Interviewer: The target is a bacterial DUF5615 domain-containing protein: MRCLANENFPLSSVHLLRQAGYDVTSIIQEMPGATDHEVLARASREKRIVLTFDRDYGALVYRMRSPVPSGIVLFRFDPQTPEEPAQWLLRVLQQPGLFLEGKFTVIERERVRQRPL

The starting nanobody, numbered sequentially along its chain, is: QVQLVESGGGLVQPGGSLRLSCAASGFHFFISAMNWVRQPPGKGLEWVSGISALLSKKTYADSVEGRFTIIRDNDKKMVYLQMTSLKTEDTAVYYCARESDDDPFSDPPELVVEGQGTQVTVSS

Folding the sequences together gives this model.
């Protein structure tokens, strides 16, 4: 699984995902100030799953015909620590039969919901 | 197709106990929050209890807290409601419910009842 962490995704969570063996590109580190469209274009080209807190990615992909990445993960909670988003993602990835590729995935503390891209 | 099949209801005396079961299929059970709702005679549906996905955090209506326990078994795709200290006002048809996944952006998600339910009658 290859990811692209949007600017609002904490760097501490990027480090935890890399320590867990995932290939994570960070917008903070590689494209600071990139627009959402630029983020989606790179994720689509490199076949990466976008990690974000920005709800606008739904409109960009479903209504605005932006480039479609390998997947999108939207975190819908206020993190208590910078590590929490990675901890939740790792827990979700351990669920049998759950796939992030080709999906818009919304992670909340109570539930996970998905919609095809 | 999504299926929710409730069982385990019956007639009990006040102070008695029952365990309700719900067999689930046709959706991603492991990532779905699950709930129990009930319909008392002549009344609408009321929420009883819920259990979150992943961490299995349990919540209860004030009227049942301390008496009922919700449990999920992800391996068997089952949800249970362990009821103790039953009262006549607990008499109802009990349904398990899943959260709708039609719109992943909805807040809160709508609860969906799909089974026939199981009757619980608490009577002397």
């Amino acid at each position: 699984m290859r990811c692209l962490a949007n600017e609002n995704f904490p760097l501490s969570s990027v480090h935890l995902l890399r320590q867990a063996g995932y290939d994570v590109t960070s917008i903070i580190q590689e494209m600071p100030g990139a627009t959402d469209h630029e983020v989606l274009a790179r994720a689509s080209r490199e076949k990466r799953i976008v990690l974000t807190f920005d709800r606008d990615y739904g409109a960009l992909v479903y209504r605005m015909r932006s480039p479609v990445p390998s997947g999108i993960v939207l975190f819908r909670f206020d993190p208590q620590t910078p590590e929490e988003p990675a901890q939740w993602l790792l827990r979700v990835l351990q669920q049998p039969g759950l796939f992030l590729e080709g999906k818009f995935t919304v992670i909340e503390r109570e539930r996970v919901r998905q919609r095809p891209l | 197709q999504v299926q929710l099949v409730e069982s385990g209801g019956g007639l009990v005396q006040p102070g008695g106990s029952l365990r309700l079961s719900c067999a689930a299929s046709g959706f991603h059970f492991f990532i779905s929050a699950m709930n129990w709702v009930r319909q008392p005679p002549g009344k609408g549906l009321e929420w009883v209890s819920g259990i979150s996905a992943l961490l299995s955090k349990k919540t209860y209506a004030d009227s049942v807290e301390g008496r009922f326990t919700i449990i999920r078994d992800n391996d068997k795709k089952m949800v249970y409601l362990q009821m103790t200290s039953l009262k006549t006002e607990d008499t109802a048809v009990y349904y398990c419910a899943r959260e709708s996944d039609d719109d992943p952006f909805s807040d809160p998600p709508e609860l969906v009842v799909e089974g026939q339910g199981t009757q619980v009658t608490v009577s002397s």

Designer: Every structure and binding outcome here comes from computation, not measurement.

Interviewer: Tell me whether E99S with P109L affects binding.

Designer: It seems to: predicted binding weakens sharply. Binder E99 forms a salt bridge with target R111, while binder P109 rests against target R111 and R113. The mutant has no reliable placement, and the pairing hides each mutation's share.

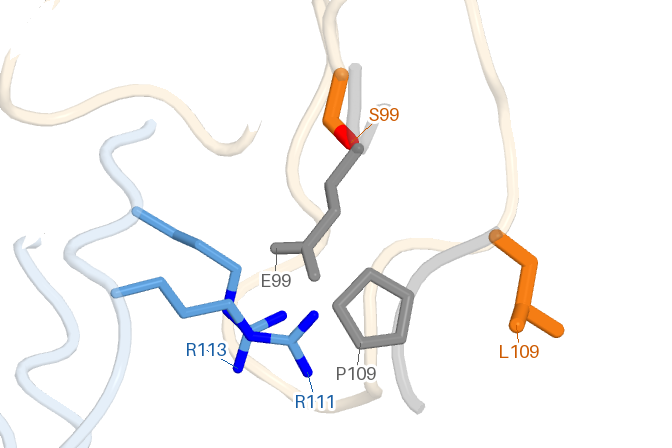
E99S and P109L by target R111 and R113, with old side chains gray, new ones orange and target residues blue. The close-ups each come from a single predicted structure, whose polar contacts are dashed; the text follows the consensus of the predictions, so the two can differ.

Interviewer: Does L54F hurt binding?

Designer: No, it is predicted to help greatly, and becomes the baseline. Leucine meets target W88, R91 and Q95. Phenylalanine keeps those and reaches R111 and V112, so its ring probably fills the space between the target's helix and strand better. Binder I31 also gains contact with target Q95.

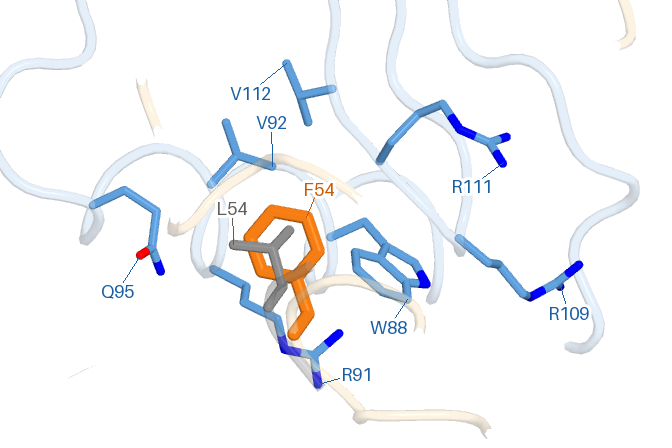
L54F among target W88, R91, V92, Q95, R111 and V112.

Interviewer: Compared with that baseline, does F30L bind better?

Designer: Yes, modelled binding improves, and F30L is kept. Both side chains lie against P96 in a target loop, but binder H28 now hydrogen-bonds to that proline's backbone, so the benefit may be indirect.

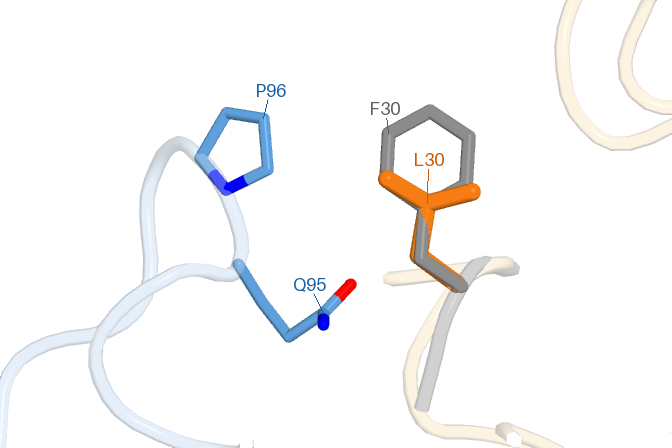
F30L beside target Q95 and P96.

Interviewer: Does E99M improve binding?

Designer: No, predicted binding is far worse, with no dependable pose. Methionine offers length but no charge, which suggests the salt bridge to target R111 is what matters.

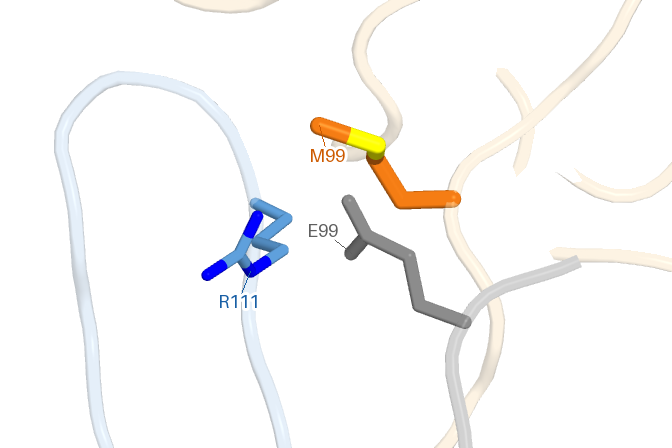
E99M beside target R111.

Interviewer: Tell me whether A53P changes binding.

Designer: It appears to: computed binding falls steeply. Alanine's backbone hydrogen-bonds to that of target E110, whereas proline, lacking an amide hydrogen, only grazes it. The backbone bond between binder I31 and target V112 goes too.

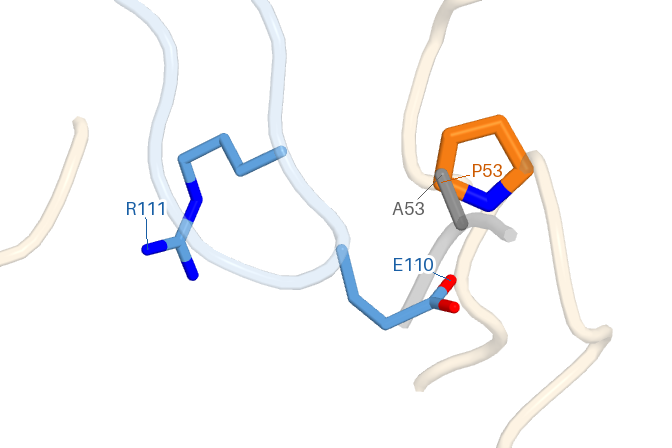
A53P near target E110 and R111.

Interviewer: Does P109D hurt binding?

Designer: Yes, badly, in the prediction. Proline lies against target R111 and R113. Aspartate could in principle pair with them, yet no convincing complex emerges. Proline's shape or rigidity may count for more than charge.

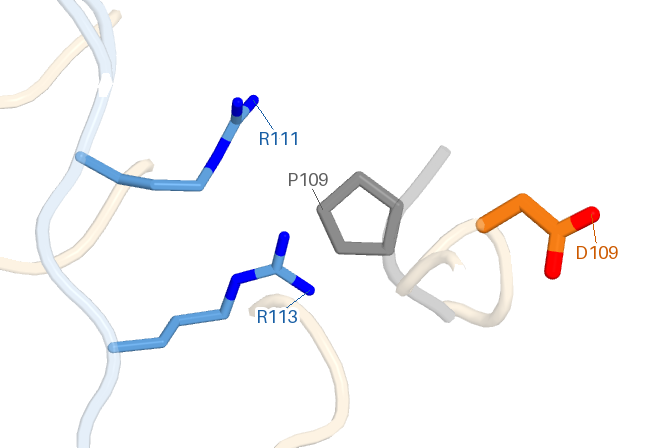
P109D laid onto the earlier design's pose, with target R111 and R113.

Interviewer: Against the baseline, does A53N with P104W bind better?

Designer: No, predicted binding declines severely. In the baseline, A53 bonds to target E110, and P104 nestles against target V106, R113 and R115. Tryptophan may be too bulky, but the pose is uncertain and neither mutation is tested alone.

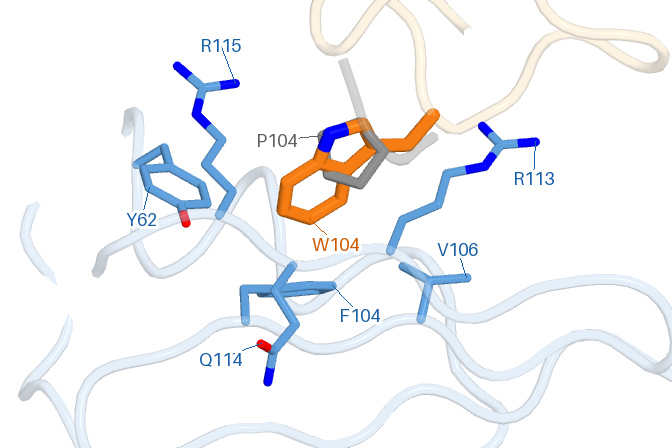
P104W with target Y62, F104, V106 and R113 to R115.

Interviewer: Does P109E improve binding?

Designer: No, expected binding is much worse, again without a trustworthy pose. Leucine, aspartate and glutamate all appear in poor mutants, consistent with proline holding the binder's loop against target R111 and R113.

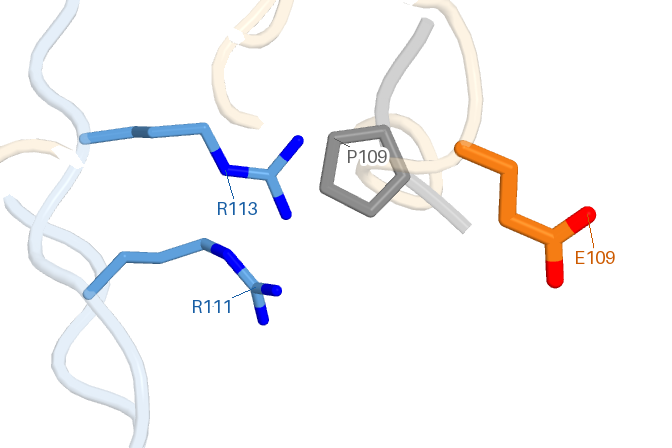
P109E laid onto the earlier design's pose, beside target R111 and R113.

Interviewer: Tell me whether D101Q with P104L affects binding.

Designer: It seems to: predicted binding improves, and both join the baseline. D101 hardly reaches the target, whereas glutamine lies against target R113 and hydrogen-bonds to the backbone of Q114. Leucine adds target F104 and Q114 to proline's packing, though a backbone bond to target R76 is lost and binder F105 leaves target V106. Either mutation could supply the gain.

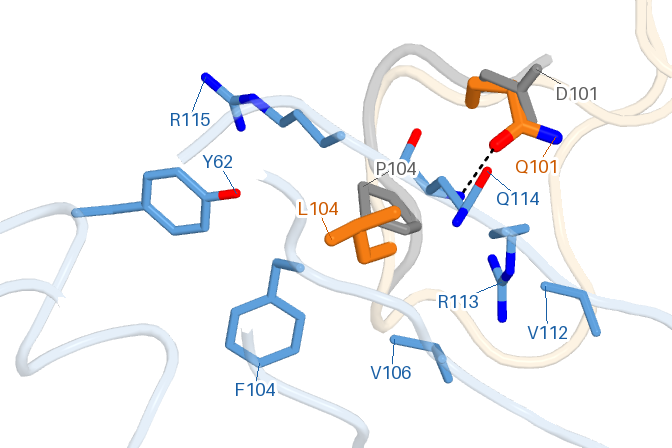
D101Q and P104L with target Y62, F104, V106 and V112 to R115.

Interviewer: Does A33E hurt binding?

Designer: Yes, modelled binding suffers greatly. Alanine only brushes target E110 and R111. Glutamate gains a salt bridge to R111, but binder H28, I31 and A53 lose their hydrogen bonds to the target's backbone. The larger residue probably shifts the fit, and new contacts around target E110 don't compensate.

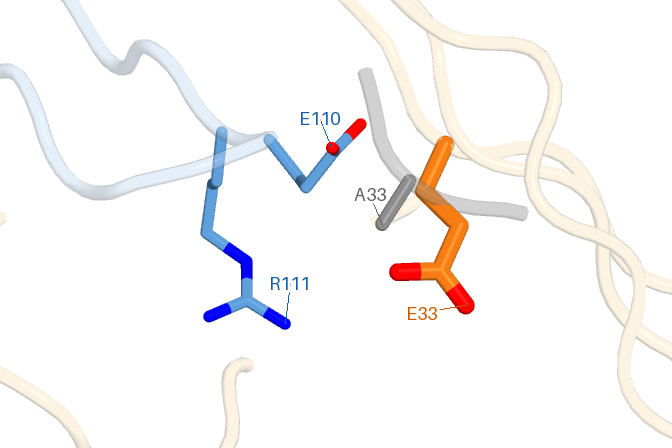
A33E beside target E110 and R111.

Interviewer: Compared with the baseline, does F54R with L104I bind better?

Designer: No, predicted binding drops a long way. Arginine forms a salt bridge with target E84 but gives up V92, Q95, R111 and V112, and sits near the target's positive R91 and R109. Isoleucine keeps leucine's packing partners but loses the backbone bond to target R113. Both may contribute.

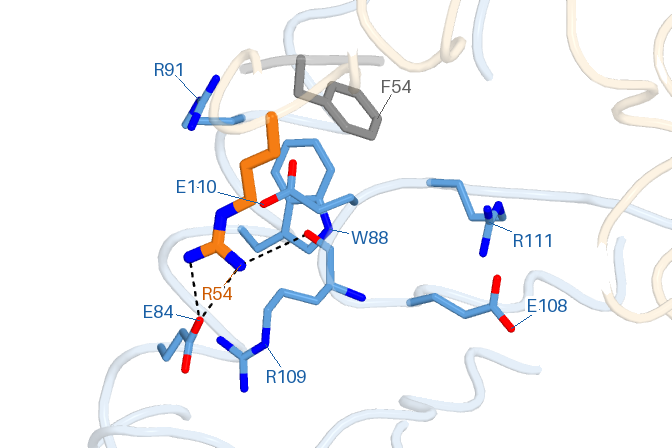
F54R among target E84, W88, R91 and E108 to R111.

Interviewer: Does L104R improve binding?

Designer: No, computed binding is far worse. Leucine covers target F104, V106 and R113 to R115, while arginine finds no lasting contact, plausibly repelled by the target's arginines. Binder D103 gains a salt bridge to target R115, but binder F105 loses target L74.

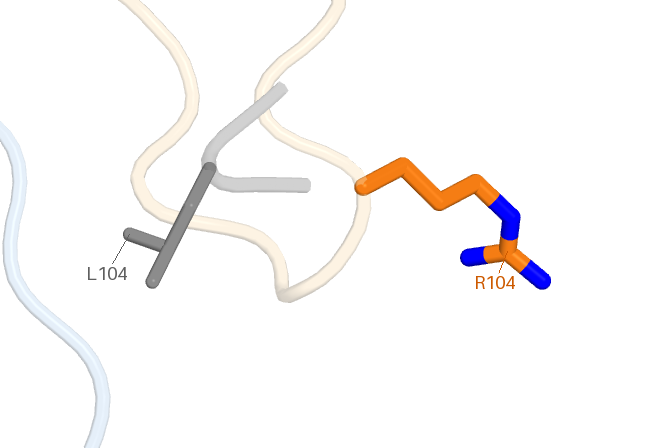
L104R, with the old binder laid onto the new pose and no target residue close enough to draw.

Interviewer: Tell me whether L55E affects binding.

Designer: It seems to: predicted binding weakens. Leucine leans on target W88, while glutamate holds no steady contact, probably because a charge suits that aromatic surface poorly. Binder H28 and L30 also slip from target P96 to Q95.

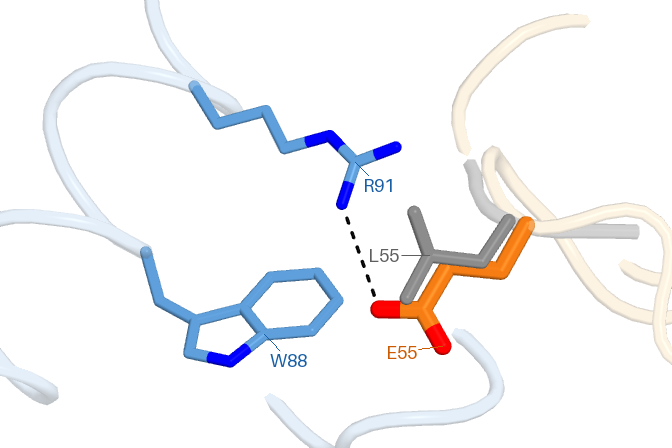
L55E near target W88 and R91.

Interviewer: Does F54L hurt binding?

Designer: Yes, the reversion lowers modelled binding. Leucine retains target W88, R91 and Q95 but loses V92, R111 and V112, supporting the idea that the ring's reach matters.

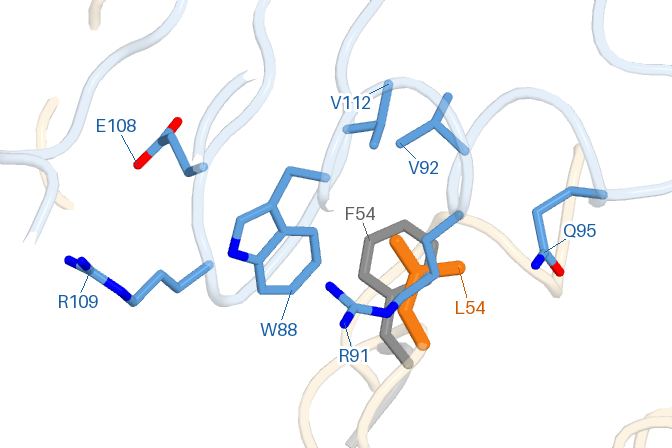
F54L among target W88, R91, V92, Q95 and V112.

Interviewer: Against the baseline, does L104A bind better?

Designer: No, predicted binding declines. Alanine keeps the backbone bond and packing with target R113 but loses F104, V106, Q114 and R115. Binder F105 picks up target Y62 and V106, apparently too little to replace leucine's coverage.

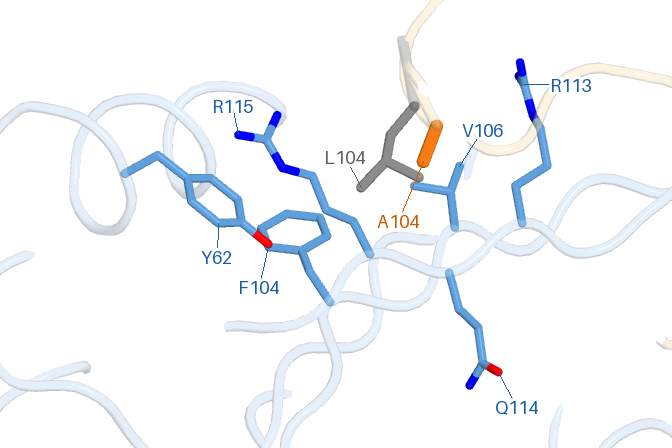
L104A with target Y62, F104, V106 and R113 to R115.

Interviewer: Which design ranks highest overall?

Designer: The one carrying F30L, L54F, D101Q and P104L. It has a confidently modelled interface and is predicted to bind far better than the start: QVQLVESGGGLVQPGGSLRLSCAASGFHFLISAMNWVRQPPGKGLEWVSGISAFLSKKTYADSVEGRFTIIRDNDKKMVYLQMTSLKTEDTAVYYCARESQDDLFSDPPELVVEGQGTQVTVSS

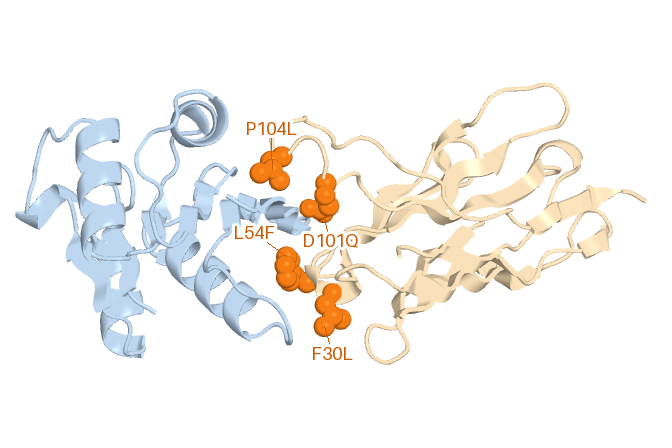
The whole final complex, with the target pale blue, the binder pale orange and side chains that differ from the start as orange spheres.

Interviewer: What does this target want from a binder?

Designer: The predictions favor well-fitted hydrophobic side chains: phenylalanine at binder position 54 between the target's helix and strand, leucine at 55 on target W88, leucine at 30 on target P96, and leucine at 104 across the target's strands. Along the target's R111 to Q114 stretch, they favor glutamate at binder 99, proline at 109 and, at least alongside L104, glutamine at 101. Alanines at binder 33 and 53 appear to preserve the backbone hydrogen bonds.

They disfavor removing the charge at binder 99, shrinking 54 or 104, putting charges on the hydrophobic contacts, and placing proline at 53. Although the site is rich in arginine, acids at binder 33, 55 and 109 all weaken predicted binding, so a possible salt bridge seems a poor trade for packing and backbone fit.